Mutating a nanobody against a bacterial DNA polymerase beta domain

The target was a bacterial DNA polymerase beta domain protein region: MTPSIESDPILRAFLERIASVRPLIKRIVLFGSRARGTHRSDSDYDVLLVVSRKDDALLDVLYDAVMDVLLEHGRLVSLKVFPEREFSRLQSLRSPFMEHVNREGVLIG

The starting binder was this nanobody, numbered sequentially along its chain: QVQLVESGGGLVQAGGSLRLSCAASGFTFRLLARYWYRQAPGKEREWVAAIRLSTDDSRYADSVKGRFTISRDNAKNTVYLQMNSLKPEDTAVYYCNVLYRDSDNELELYWGQGTQVTVSA

Folding the sequences together gives this model.
């Protein structure tokens, strides 16, 4: 499971397309059915990004990457983008979303 | 209230044409892209076409390239799919969707209800 995630062509393409902003990204976590291994071949890639600051320039690069991967591979990388402070806050609250991410998430960057 | 309204589906003979429409309303956020997907009975959902709203750059799945054209009318927040040279294999429910950023600057994909296209031999 984990080795197949590391070699997944969709995730590799996405990571390549966000390389220019990688220094602003603290953590990249795959979650959802693809992290659990229960996905269908047409399932979205649920990806959480923890970033230094959520500004428009960063978001533009991320959204362009999502668009290009969708156009080239026909698969949606569904992003959840959190500033580090907000991610920490949501973890301390143990929201249902964060419980799912903590239980099944796979760090991919 | 956010809505996507698809229309233009129907029954057509092979070799014919249809034009699908998808009007978006109720969005208070900037829309980034529009997509068409389709799903035939018993098959997985398949991406068909996309258009980036900032540049009008468009892309197509290989199975429809040269036969389908995506376009938009920005004043009406409406995207179109012109489908020519239709084949029985194009029979499916066609869904439009919209990619946008919500109030938390998160990327969201919102799906329409779908419109049936049936291509008879």
């Amino acid at each position: 499971m984990t080795p197949s995630i590391e070699s997944d062509p969709i995730l590799r393409a996405f990571l390549e397309r966000i390389a220019s902003v990688r220094p602003l990204i603290k953590r990249i976590v795959l979650f959802g059915s693809r992290a659990r291994g229960t996905h269908r071949s047409d399932s979205d890639y649920d990806v959480l990004l923890v970033v230094s600051r959520k500004d428009d320039a960063l978001l533009d690069v991320l959204y362009d990457a999502v668009m290009d991967v969708l156009l080239e591979h026909g698969r949606l990388v569904s992003l959840k983008v959190f500033p580090e402070r907000e991610f920490s806050r949501l973890q301390s609250l143990r929201s249902p979303f964060m419980e799912h991410v903590n239980r099944e998430g796979v760090l991919i960057g | 209230q956010v809505q996507l309204v698809e229309s233009g589906g129907g029954l057509v003979q092979a070799g014919g044409s249809l034009r699908l429409s998808c009007a978006a309303s109720g969005f208070t956020f900037r829309l980034l892209a529009r997509y068409w997907y389709r799903q035939a009975p018993g098959k997985e959902r398949e991406w068909v076409a996309a258009i980036r709203l900032s540049t009008d750059d468009s892309r197509y799945a290989d199975s429809v390239k040269g036969r389908f054209t995506i376009s938009r009318d920005n004043a009406k927040n409406t995207v179109y799919l012109q489908m020519n040279s239709l084949k029985p294999e194009d029979t499916a429910v066609y869904y439009c969707n919209v990619l946008y950023r919500d109030s938390d600057n998160e990327l969201e994909l919102y799906w329409g209800q779908g419109t049936q296209v049936t291509v008879s031999a």

All structures and binding effects described here came from computational prediction, not from measurement.

The first variant combined L32K in the binder's CDR1 with A50L in CDR2, and was predicted to perform far worse than its parent, the starting design. L32 had grazed target M67, and A50 had rested against target L71. The variant could not be placed reliably on the target, so there were no new contacts to explain the loss.

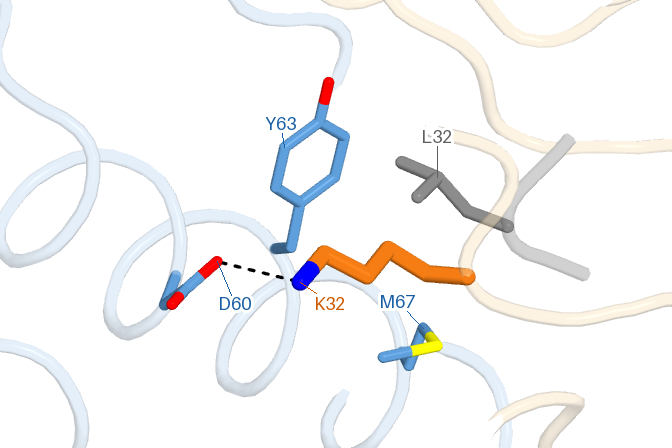
Binder L32K near target D60, Y63 and M67, with the old side chain gray, the new one orange and target residues blue. Only one of the repeated predictions is pictured each time, with dashes for its possible hydrogen bonds; some don't hold up in repeat predictions, and the text doesn't count them.

A33V with N105G did essentially nothing to predicted binding, and the parent was kept. Valine sat more snugly against target M67 than alanine had, but the hydrogen bond from the backbone of CDR3 residue 105 to target Y63 disappeared, as did the contact between binder A50 and target L71. Gain and loss may have cancelled.

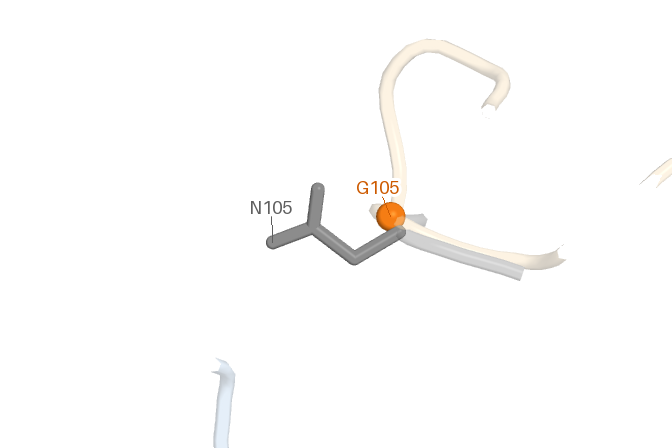
Binder N105G, with the old binder laid onto the new pose.

Modelling D104G with E106D suggested unchanged binding, and neither was adopted. Binder position 104 only brushed target K54 before and after. The shorter acid at 106 gave up a salt bridge to target K80, which hinted that this bridge contributed little.

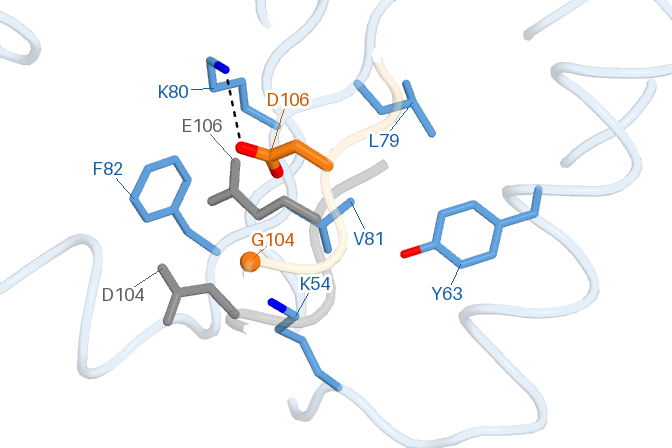
Binder E106D and D104G with target K54, Y63 and L79 to F82.

The variant carrying A33M, R59W and E106L was predicted to perform worse than the parent. It replaced the arginine lying against target L71, removed the acid paired with target K80 and added bulk near target M67. No dependable pose emerged to distinguish these effects.

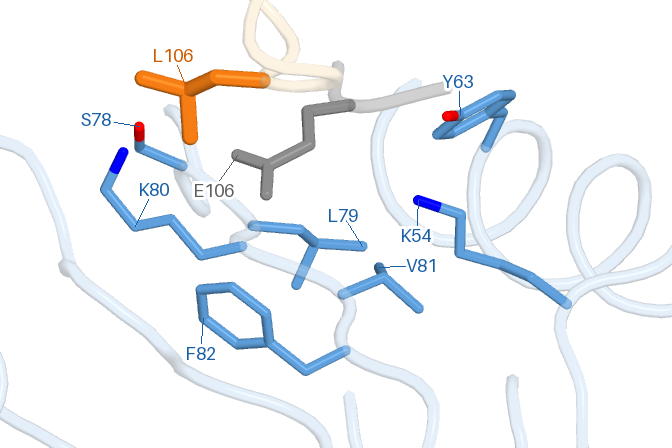
Binder E106L with target K54, Y63 and S78 to F82.

Together, L32W, R52K and E106D left computed binding about the same, so the parent stayed. Tryptophan found no steady partner, while D106 maintained the salt bridge to target K80. Binder R52 had paired with both D64 and D68 on a target helix; lysine kept the D68 bridge and the packing against target M67. Binder R45, R101 and N105 also lost polar contacts, so the contacts alone did not explain the tolerance, though retaining a positive charge at 52 may have helped.

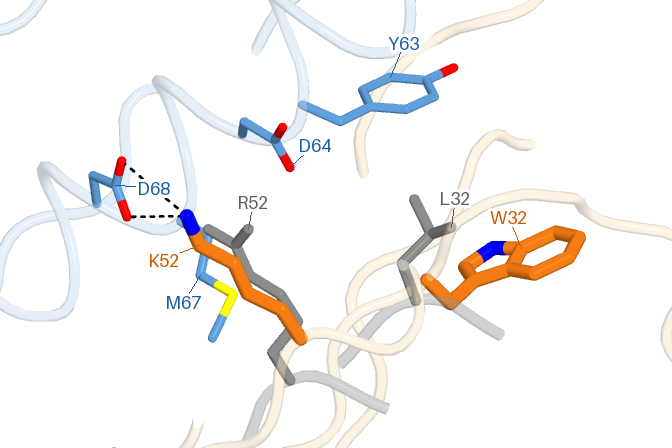
Binder R52K and L32W with target Y63, D64, M67 and D68.

The calculation for Y35N, A50L and R59Y suggested far poorer binding. Binder Y35 had covered target L70, while A50 and R59 had met target L71. Trading an aromatic ring for a small amide plausibly weakened packing on this hydrophobic patch, but the variant had no trustworthy pose to support that inference.

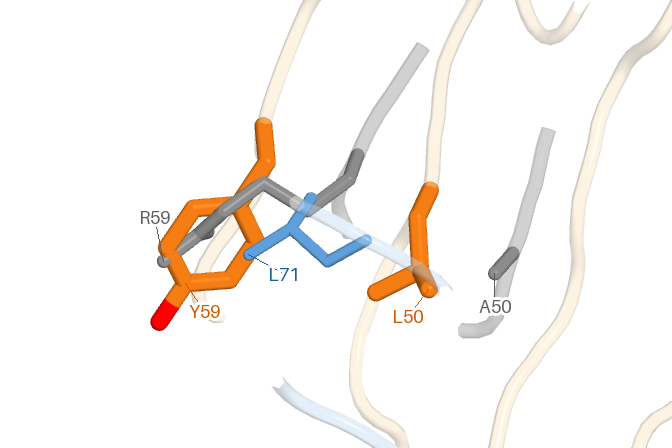
Binder A50L and R59Y beside target L71.

With Y35D, A50T and L107P, the binder was expected to perform worse than the parent. Its placement was uncertain, but two liabilities seemed likely. Aspartate put a charge where tyrosine had met target L70, and proline, which restricts the backbone, replaced a leucine nestled against target Y63 and V66.

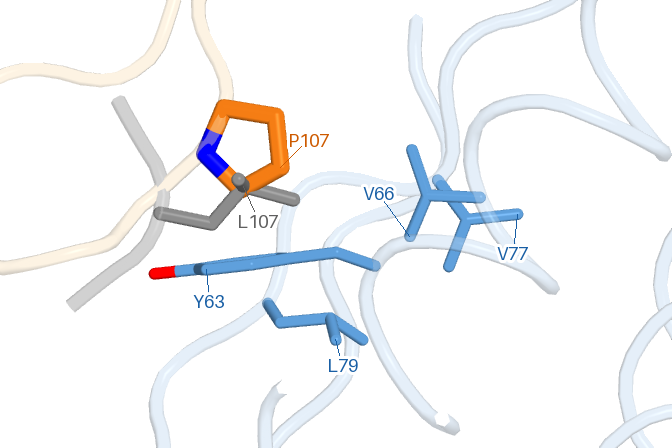
Binder L107P with target Y63, V66, V77 and L79.

The predicted effect of L32W, R52L and L109R was to reduce binding. No clear bound arrangement was found. Leucine at 52 could not form arginine's salt bridges to target D64 and D68, and arginine at 109 brought charge to a position that had contacted hydrophobic target L76. L32W, tolerated in an earlier combination, was a less obvious suspect.

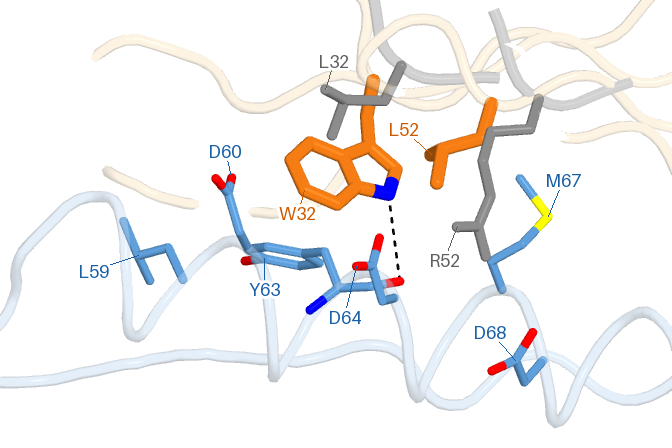
Binder R52L and L32W with target L59, D60, Y63, D64, M67 and D68.

Evaluating R52I, N105F and L109F pointed to far poorer predicted binding. The positive charge facing the target's aspartates was again removed, while bulky rings entered CDR3 at positions that had met target Y63 and L76. Without a reliable structure, the cause remained open.

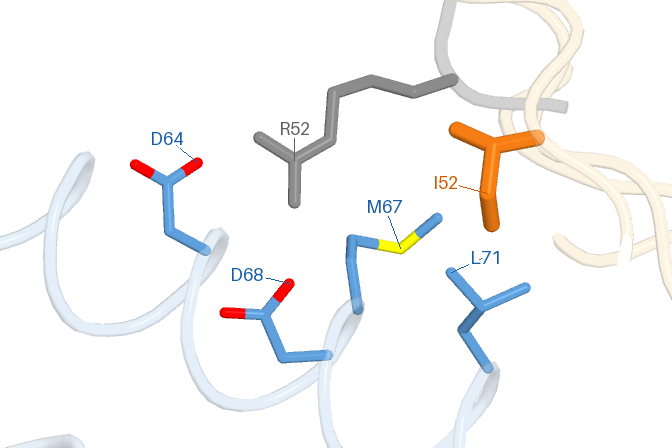
Binder R52I with target D64, M67, D68 and L71.

The I51R and R59L variant performed worse than the parent in the prediction, and its pose was also unresolved. Binder I51 had made no lasting target contact, so a charge there may have disturbed the nanobody itself. Alternatively, leucine may have been a poor substitute for the long arm of R59 against target L71.

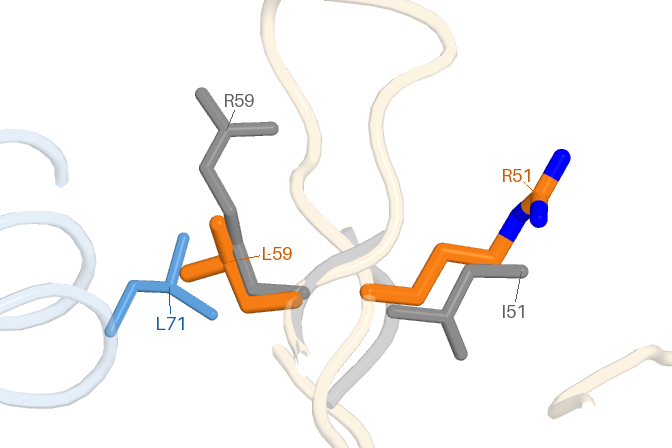
Binder R59L and I51R near target L71, with the variant laid onto the earlier design's pose.

Combining N105G, E106D and L109V greatly improved predicted binding, and this variant became the parent. G105 kept the backbone hydrogen bond to target Y63, the acid at 106 switched its salt bridge from target K80 to K54, and the smaller V109 only skimmed target L76. Elsewhere, binder L99 came against target L76, binder R30 paired with target D60, and the backbone of binder L107 hydrogen-bonded to target Y63, although binder A50 lost its packing on target L71.

N105G and E106D had each appeared in neutral variants, so the gain probably required either L109V or the combination. A flexible glycine and two shorter side chains may have let CDR3 settle more favorably, but no variant isolated any one of them.

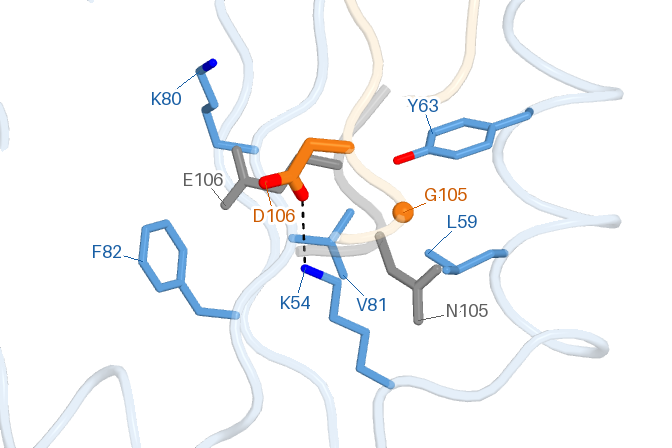
Binder E106D and N105G with target K54, L59, Y63 and K80 to F82.

Modelling Y35F, R59T and D104E on this new parent suggested poorer binding. F35 still covered target L70, and E104 kept a backbone hydrogen bond to target K54. T59 touched target L71 but lacked the hydrogen bond that arginine had made to its backbone. The recently gained contacts of binder L99 and L107 also vanished, so the cost may have been spread across the interface.

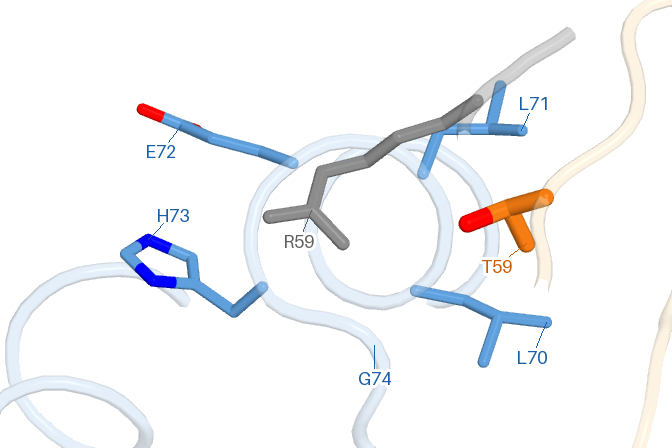
Binder R59T with target L70 to G74.

The S58N, L107T and V109D variant was predicted to fare worse than the parent. N58 lost a glancing contact with target L71. T107 gained hydrogen bonds to the backbone of target L79 but gave up leucine's packing against target V66, and D109, while touching target L76, sat near the like charge of target D44. Binder D106 exchanged its bridge to target K54 for contacts with target K80 and V81, and binder L32 and R52 lost some packing. Repulsion and lost hydrophobic contact may have outweighed the new hydrogen bonds.

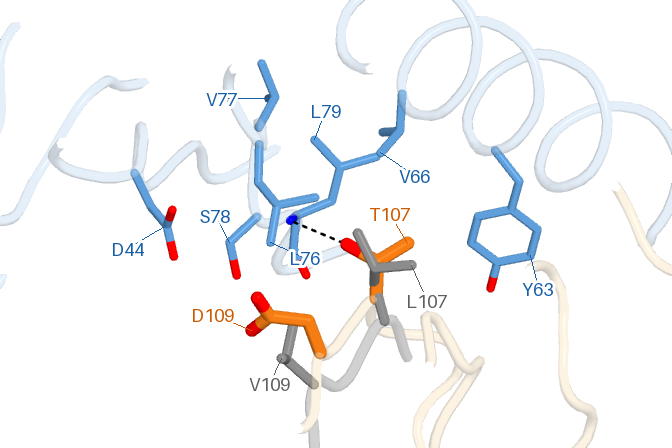
Binder L107T and V109D with target D44, Y63, V66 and L76 to L79.

Y35M with R52E sharply reduced computed binding and yielded no convincing pose. Binder R52 had lain across target M67 and L71 while bridging target D64 and D68, which a glutamate would be expected to repel. Losing the ring against target L70 could also have contributed.

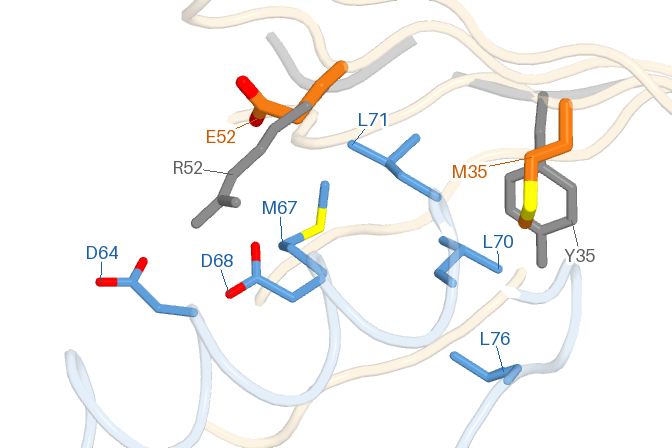
Binder R52E and Y35M with target D64, M67, D68, L70, L71 and L76.

The prediction for D57E with S58A indicated better binding, and both mutations were carried into the parent. Each original CDR2 residue had only grazed target L71. The longer E57 now packed against it, while A58 made no steady contact. Glutamate's extra methylene plausibly supplied the reach, although an indirect benefit from alanine could not be excluded.

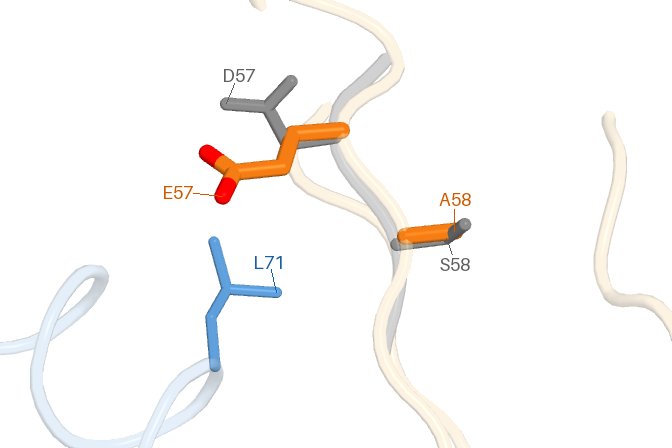
Binder D57E and S58A beside target L71.

The L32S and G105V variant was predicted to perform far worse than this parent. Serine kept little of leucine's contact with target M67, and the backbones of binder residues 105 and 107 both lost their hydrogen bonds to target Y63. Branched valine may have disfavored a loop shape open to glycine, and new packing between binder D106 and target K80 apparently did not compensate.

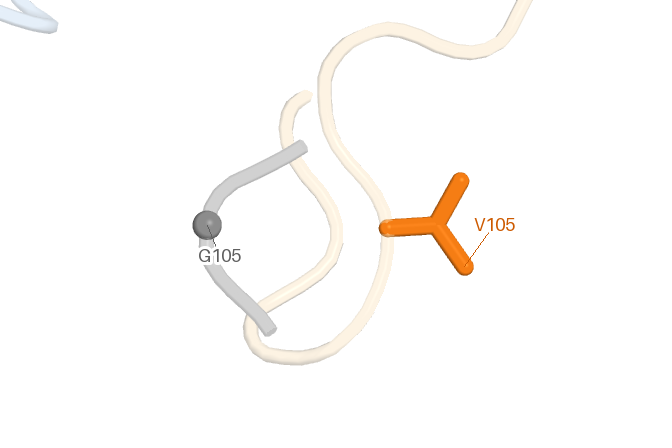
Binder G105V, with the old binder laid onto the new pose.

R30E with L107Q caused a large drop in predicted binding. Binder position 30 had no steady target contact in either this parent or the variant. Q107 still met target Y63 and V66, reached target S78 and hydrogen-bonded to the backbone of target V77, and binder A33 gained contact with target M67. However, the backbone bond from 107 to target Y63 was lost. Placing a polar amide on a hydrophobic surface may have been costly, as may reversing a charge near an acidic target helix.

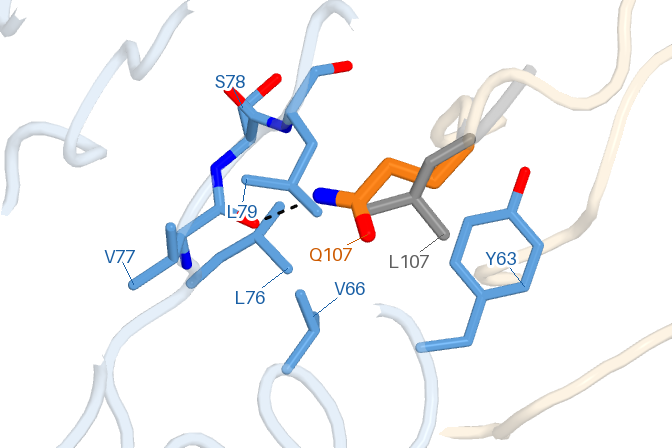
Binder L107Q with target Y63, V66 and L76 to L79.

Modelling F29Y with L107Q suggested poorer binding, so the parent was retained. Binder position 29 had no steady partner before or after. This time Q107 kept its backbone bond to target Y63 and added bonds to the backbones of target V77 and L79, but it left target V66, and binder V109 left target L76. As with threonine, the extra hydrogen bonds may not have repaid the cost of stripping water from a polar side chain and losing leucine's fit.

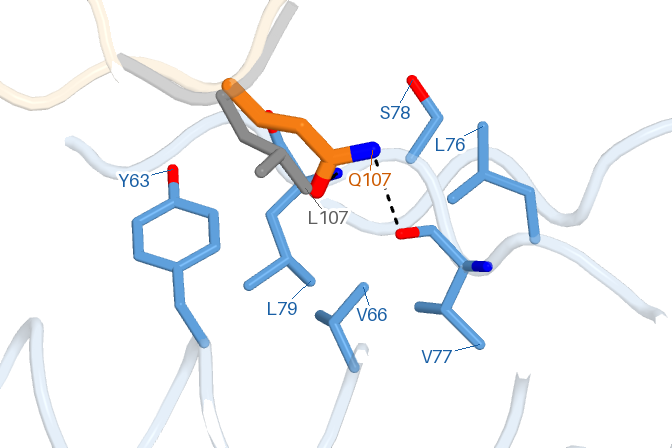
Binder L107Q among target Y63, V66, L76, V77, S78 and L79.

The best design overall carried D57E, S58A, N105G, E106D and L109V. It was predicted to bind far better than the start, with moderate confidence in its modelled interface.

Its sequence was: QVQLVESGGGLVQAGGSLRLSCAASGFTFRLLARYWYRQAPGKEREWVAAIRLSTDEARYADSVKGRFTISRDNAKNTVYLQMNSLKPEDTAVYYCNVLYRDSDGDLEVYWGQGTQVTVSA

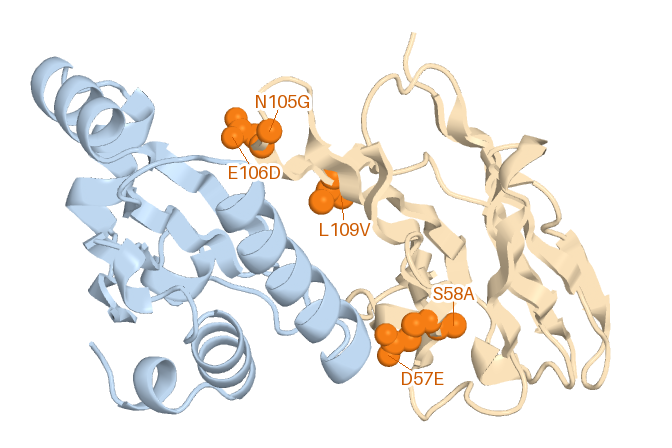
The whole final complex, with the target pale blue, the binder pale orange and side chains that differ from the start as orange spheres.

The predictions favored a binder that matched both the acidic and the hydrophobic sides of the target's helical surface. Binder R52 paired with target D64 and D68, and binder R101 with target D56 and D60. Alongside them, binder L32 covered target M67, binder Y35 covered target L70, and the long side chains of binder E57 and R59 met target L71. In the binder's framework, E44, R45 and W47 engaged the target loop residues S41, D42 and G74, respectively.

In CDR3, the favored combination was glycine at 105, a short acid at 106 facing target K54, leucine at 107 against target Y63 and V66, and a small hydrophobic residue at 109 beside target L76, with the loop's backbone hydrogen-bonded to target Y63.

Predicted binding fell in variants that removed the positive charge at binder position 52, replaced Y35 or R59, enlarged A50, or put valine or phenylalanine at 105, a polar residue or proline at 107, or a charge or ring at 109. Because every variant changed several residues, these were patterns to avoid rather than established effects of single mutations.